# Fitting a Helical Minibinder to PtuB

A tyrosine stands out from one helix of PtuB, the HNH endonuclease effector of the retron Ec78 anti-phage system from the Acinetobacter calcoaceticus/baumannii complex. Both helices of a 69-residue minibinder meet around it.

Target sequence: MRSLSRINEAPRLLERLKRKNVAWKLIGEANKNEISQAILVFQGQYCAYCEASLINNKHIEHFAKRSEFPKKIYEWDNLFLSCESKVHCGHFKDNINLSKYASVYDYRSLIKPDVDNPSDFLFFSISGEVLPKKGIDKGLQDKAELTINVFNLNEEGLKNIRSGILSSNKEIVKYIYSLDDDLETAKLLEEYKQYYSKQPYSTALLDLLLNTPEARV

Starting binder: SREARRERREELRKIFEDNLKAQAAILDRADKNPDFDPDEVLADLDELPRSFLRNVEKLEAFFERRERR

This is the structural model for those sequences.
């Protein structure tokens, strides 16, 4: 999960839709496209939660879901882009309370990527699992665990994709750290850090590059 | 020799640079093609570490042979 910063202003469209009390299902494609373009400015073409590419596979995600929080439908700080998976991320979150359990999560107890730094809560194993970061206090660990479960961020298909990407980069990272030249090593690490920051699943790749000494042996 | 070690570093750096360019090209094509199959992206990415290791092995063999002369 990437750390996001809302560097751009909210579209004025959101104020108009809120003032007119327009139902979400009635806003039309032109209005959805304008909102999506504004979100892309600060989020990029990566799912807010799993970091999958969004080029052909995205929807406007309400962090506090519409059915429970109708007053937040047009709140700028409640809007992200999510992948279209039914088994993880935004759609999974929105359906978790409707189908199976009496227990209710509180959206305020989830990692929110535009105010939290998710790397303070989460790390990735070499096998492609996302886990609560080691050595954090219980409150932060509970927040990490709830987020992983509510978004189903260890769904089997998602883990397999992360495992494949990590596997395809592991030998290169290992070789960078095996160099006898400290200046060349530092230069390559910086180049790969910039490259990985611009990829789908960037936080898993950056963990491999910077925070996984066992992958360097 | 000192000259041989410098040449080896320069060639090794080219191998790293070529790998970075290949990865960027794979992901750029995927980003620009809305019909790109995710499994094709993963297959293309999987070839890169094999190509990298082959090129490193060739480089090491070349400089080992040269040292024995």
């Amino acid at each position: 999960m990437r750390s996001l910063s809302r560097i751009n202003e909210a579209p004025r469209l959101l104020e108009r839709l809120k003032r007119k009390n327009v139902a979400w299902k009635l806003i039309g494609e032109a209005n959805k496209n304008e909102i999506s373009q504004a979100i892309l400015v600060f989020q990029g073409q990566y799912c807010a939660y799993c970091e999958a590419s969004l080029i052909n596979n995205k929807h406007i995600e309400h962090f506090a879901k519409r059915s429970e929080f109708p007053k937040k439908i047009y709140e700028w700080d409640n809007l992200f882009l999510s992948c279209e998976s039914k088994v993880h991320c935004g759609h999974f979150k929105d359906n978790i309370n409707l189908s199976k359990y009496a227990s209710v999560y509180d959206y305020r107890s989830l990692i929110k990527p535009d105010v939290d730094n998710p790397s303070d809560f989460l790390f990735f194993s070499i096998s492609g699992e996302v886990l609560p970061k080691k050595g954090i206090d219980k409150g932060l660990q509970d927040k990490a665990e709830l987020t992983i479960n509510v978004f189903n961020l260890n769904e089997e298909g998602l883990k397999n994709i992360r495992s494949g990407i990590l596997s395809s980069n592991k030998e290169i990272v290992k070789y960078i750290y095996s160099l006898d030249d400290d200046l060349e090593t530092a230069k390559l690490l910086e180049e790969y850090k910039q490259y990985y920051s611009k990829q789908p699943y960037s936080t898993a790749l950056l963990d491999l590059l910077l925070n996984t000494p066992e992958a360097r042996v | 020799s000192r000259e041989a070690r410098r040449e080896r570093r320069e060639e090794l750096r080219k191998i790293f640079e070529d790998n970075l360019k290949a990865q960027a090209a794979i992901l750029d094509r995927a980003d620009k093609n809305p019909d790109f199959d995710p499994d094709e992206v993963l297959a293309d990415l999987d070839e890169l570490p094999r190509s990298f290791l082959r090129n490193v092995e060739k480089l090491e063999a070349f400089f080992e042979r040269r040292e024995r002369r």

The tyrosine is target Y175, and binder L12, F16, F52 and V56 all rest against it. Binder L20 lies against target Y192 and Y195, while binder R13 forms salt bridges with target E184 and E191.

All structures and effects here come from computation, not from experiment. Each round mutates the baseline, the best binder so far.

## The acidic edge and hydrophobic centre

Round 1 makes R8S, R9K and R13Y in helix 1, and the modelled interface holds level. Y13 gives up the arginine's salt bridges and lies against target K187, L188 and E191, while K9 pairs with target E184 and S8 has no lasting partner. The new contacts may offset the lost ones. The starting design remains the baseline.

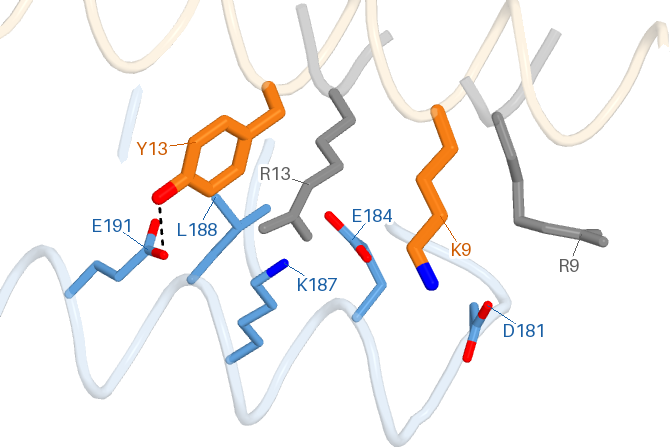
R13Y and R9K near target E184, K187, L188 and E191, with old side chains gray, new ones orange and target residues blue. Dashes in these pictures mark polar contacts in a single prediction; a bond that most other predictions lack is treated as absent in the text.

Round 2 combines F16L in helix 1 with P49R and L53F in helix 2, and outperforms the baseline in silico. L16 keeps target I176 and L188 but trades I172 and Y175 for Y192, to which it also makes a backbone hydrogen bond. R49 adds target I172 to its S168 contact, and F53 reaches beyond target E171 to I172 and Y175. Helix 2 thus covers surface that position 16 vacates, and losing a proline may steady it, though no mutation can be credited alone. All three carry forward.

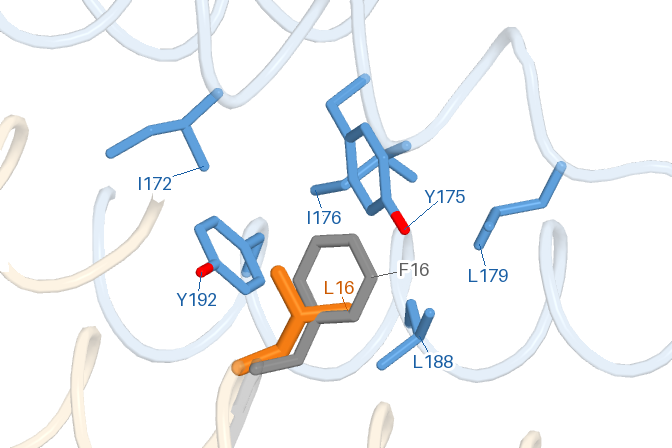
F16L among target I172, Y175, I176, L188 and Y192.

Round 3 introduces R13E, D31S and F53W, which together are expected to hurt. The variant cannot be placed reliably, so only the old contacts offer clues. Glutamate at 13 would face the acidic target E184 and E191, and serine may lose the hydrogen bonds from binder D31 to target S53. Tryptophan could also crowd the space beside target Y175.

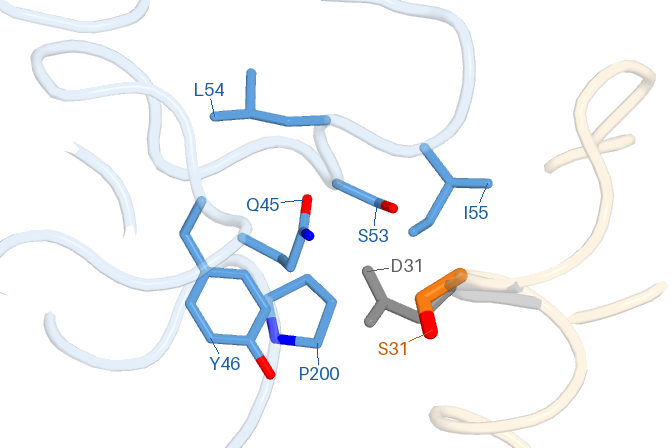
D31S, overlaid on the baseline pose, near target Q45, Y46 and S53.

With R5K, L20E and F52I in round 4, the modelled interface deteriorates sharply, leaving no dependable pose. R5 has no regular partner, but L20 covers target Y192 and Y195, and F52 covers target I172 and Y175. Burying a charge against aromatic rings is a plausible cost, as is removing the ring at 52.

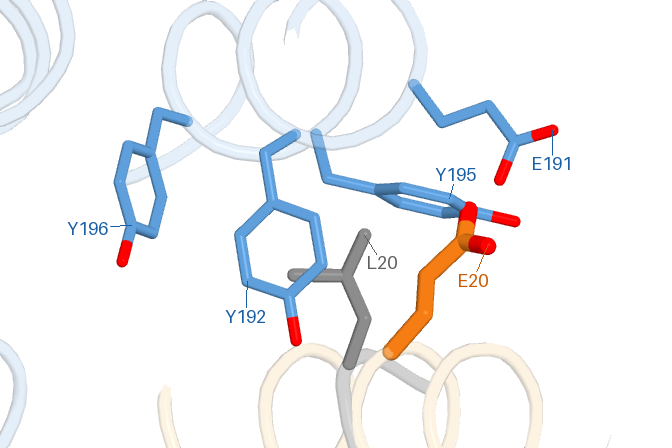
L20E, overlaid on the baseline pose, beside target E191, Y192 and Y195.

## Along helix 1 and the loop

Round 5 tries R5Q, E17A and K21N, and predicted binding is essentially unchanged. None of the new side chains engages PtuB consistently. Alanine removes a negative charge near target E191, but the set brings no net benefit and is dropped.

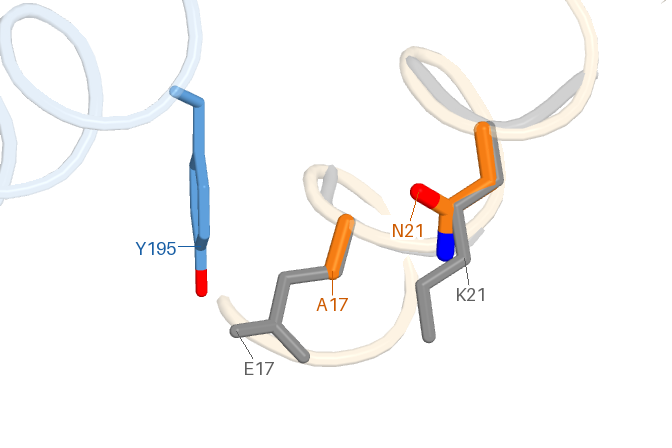
E17A and K21N with target Y195, the old binder overlaid on the new pose.

Round 6 pairs Q23L with L42V, and the design is far less likely to bind, by the model. Leucine cannot reproduce the hydrogen bond from binder Q23 to target N169, and valine shortens a helix 2 side chain that touches target G164. With no trustworthy placement, either explanation is tentative.

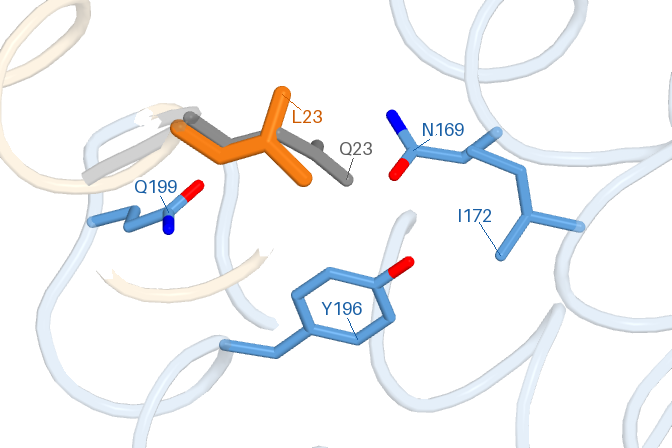
Q23L, overlaid on the baseline pose, near target N169, I172 and Q199.

Round 7, with R9K, P34L and F53A, underperforms in silico and yields no reliable pose. R9 only grazes target E184, whereas P34 in the loop rests on target N56 and F53 spans target E171, I172 and Y175. A looser loop or lost packing at 53 could be responsible.

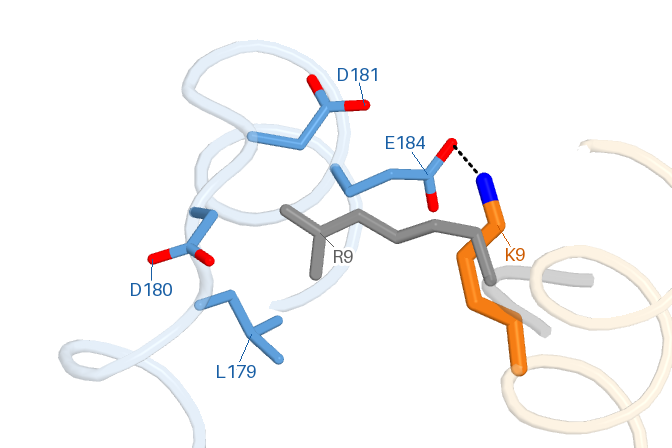
R9K near target L179, D180, D181 and E184.

Round 8 makes L12M and E17D, and the modelled interface deteriorates. The pose is uncertain, and the old contacts explain little. Flexible methionine may fit target Y175 and L179 less neatly than leucine, while aspartate keeps the negative charge near target E191 and favors helices less than glutamate does.

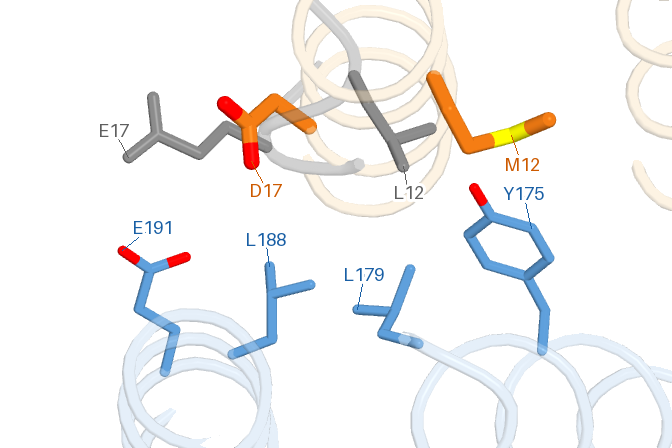
L12M and E17D with target Y175, L179, L188 and E191.

In round 9, R9D, K21Y and P34Q are expected to hurt badly. No convincing arrangement emerges. Aspartate at 9 would sit near target D180, D181 and E184, suggesting repulsion, and the loop again loses the proline that meets target N56. K21 has no steady contact to lose.

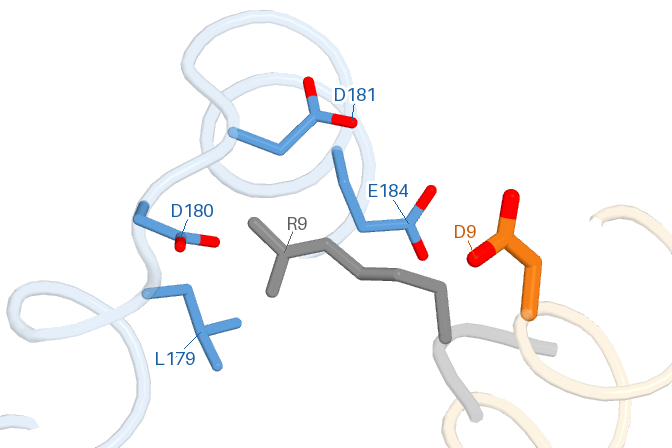
R9D, overlaid on the baseline pose, near target D180, D181 and E184.

Round 10 combines R9K with Q23G and outperforms the baseline in silico by a wide margin. Where R9 brushes target E184, K9 forms a salt bridge with target D180. G23 surrenders the hydrogen bond to target N169 and only skims Y195.

The binder shifts. R13 leaves target E191, gains a salt bridge with target D182 and settles against L179 and E184, while binder D31 and L42 release target S53 and G164, respectively. Because R9K also appears in rounds 1 and 7 without a gain, removing the side chain at 23 may be what permits this fit, although those rounds contain other mutations too. Both mutations enter the baseline.

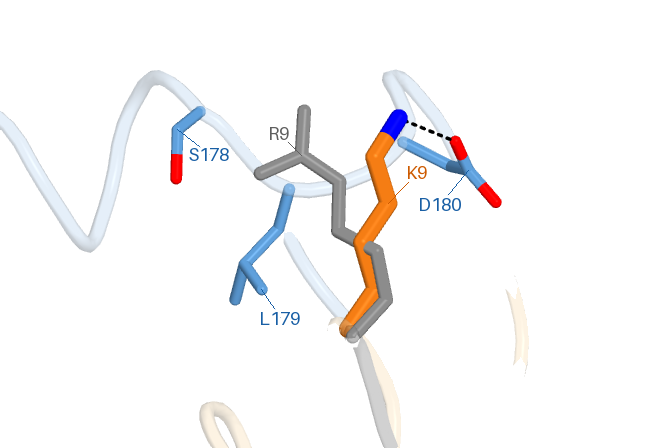
R9K beside target S178, L179 and D180, the old binder overlaid on the new pose.

Round 11 applies R13K, L20V and A24M, making the design much less likely to bind, by the model. The pose moves, and none of the three positions holds a contact. In the baseline, R13 bridges target D182 and E184 and hydrogen bonds to T185, a network that lysine's single amine may not sustain. Valine shortens the reach toward target Y192 and Y195, and methionine adds bulk where A24 just touches the latter.

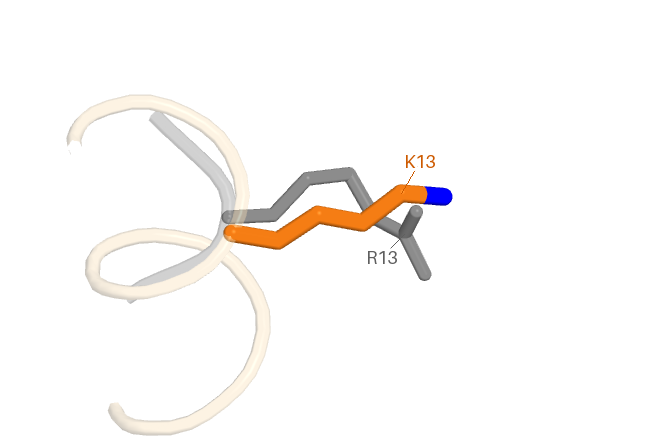
R13K, with the old binder overlaid on the new pose and no target residue near enough to draw.

## The Y195 patch and the face of helix 2

After G23D and R49K in round 12, the modelled interface deteriorates markedly. D23 presses against target Y195, and K49 keeps target S168 but loses I172. Binder L16 also loses its packing against target Y192, and binder N19 its hydrogen bond to that residue. A side chain at 23 may lever helix 1 away, though the lysine could share the blame.

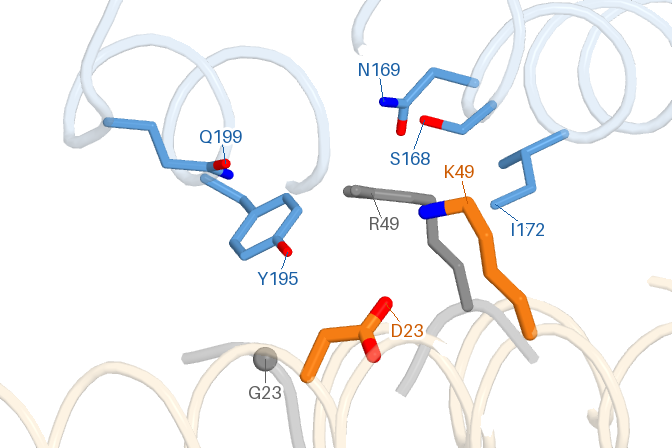
R49K and G23D near target S168, N169, I172 and Y195.

Round 13 brings K9H, L27Y and L42Y, and the variant greatly underperforms in silico. H9 touches target L179, D180 and D181, but replaces the salt bridge with a hydrogen bond to the D180 backbone. Y27 keeps target Y195 and Q199 while exchanging K198 for P200. Y42 loses the leucine's contacts with target I165, P200 and Y201, perhaps because the ring is too large. Binder R13 also lets go of target D182 and T185.

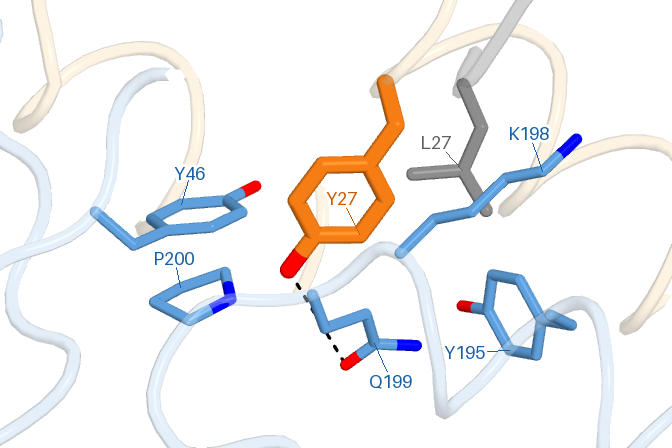
L27Y among target Y195, K198, Q199 and P200.

Round 14 places L42F, R49M and F53H on helix 2, a set expected to hurt severely. The binder adopts a different pose, in which position 42 leaves target I165, P200 and Y201, position 49 leaves target S168 and I172, and position 53 leaves target E171. An aromatic at 42 again accompanies a large loss, but its effect is not isolated.

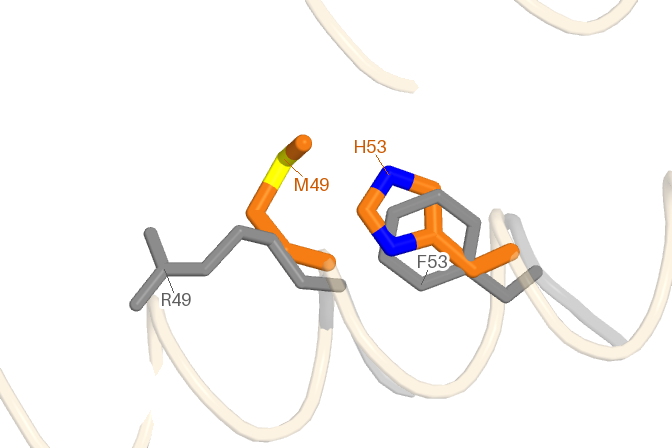
R49M and F53H, with the old binder overlaid on the new pose and no target residue near enough to draw.

Round 15 tests L12I, L27I and F53L, and performs on a par with the baseline in silico. Each position keeps its target partners: Y175 and L179 for 12, Y195, K198 and Q199 for 27, and E171 for 53. Binder F52 and E60 gain contacts with target E171 and Y175, respectively. These hydrophobic swaps appear tolerated, but they are not kept.

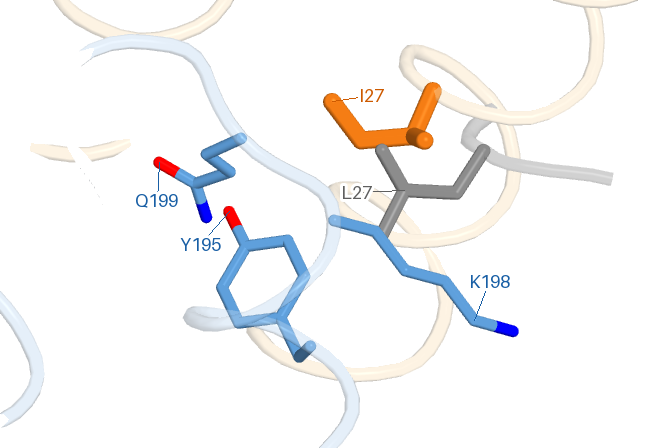
L27I against target Y195, K198 and Q199.

## The whole interface

The best design comes from round 10 and carries R9K, F16L, Q23G, P49R and L53F. Its interface is confidently predicted, and it far outperforms the starting design in silico.

Final binder: SREARRERKEELRKILEDNLKAGAAILDRADKNPDFDPDEVLADLDELRRSFFRNVEKLEAFFERRERR

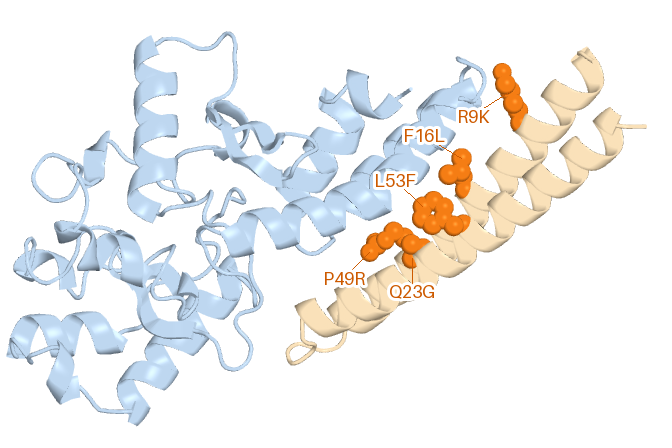
The final complex, with the target pale blue, the binder pale orange and side chains that differ from the start as orange spheres.

The predictions favor a hydrophobic face over the target's tyrosines. Binder L12, L16, F52 and V56 surround target Y175, while binder L16, L20, L27 and L45 cover the Y192 and Y195 patch, where binder N19 adds a hydrogen bond. At one end, binder K9 and R13 supply positive charge for target D180, D182 and E184. At the other, binder P38, V41 and L42 gather around target P200. Glycine is favored at binder position 23, and isoleucine at 12 and 27 and leucine at 53 appear acceptable.

The predictions disfavor designs with acids at binder positions 9, 13, 20 or 23, aromatic rings at 42, or replacements for R49 or the loop's P34. Each of these warnings is inferred from mutations made in combination.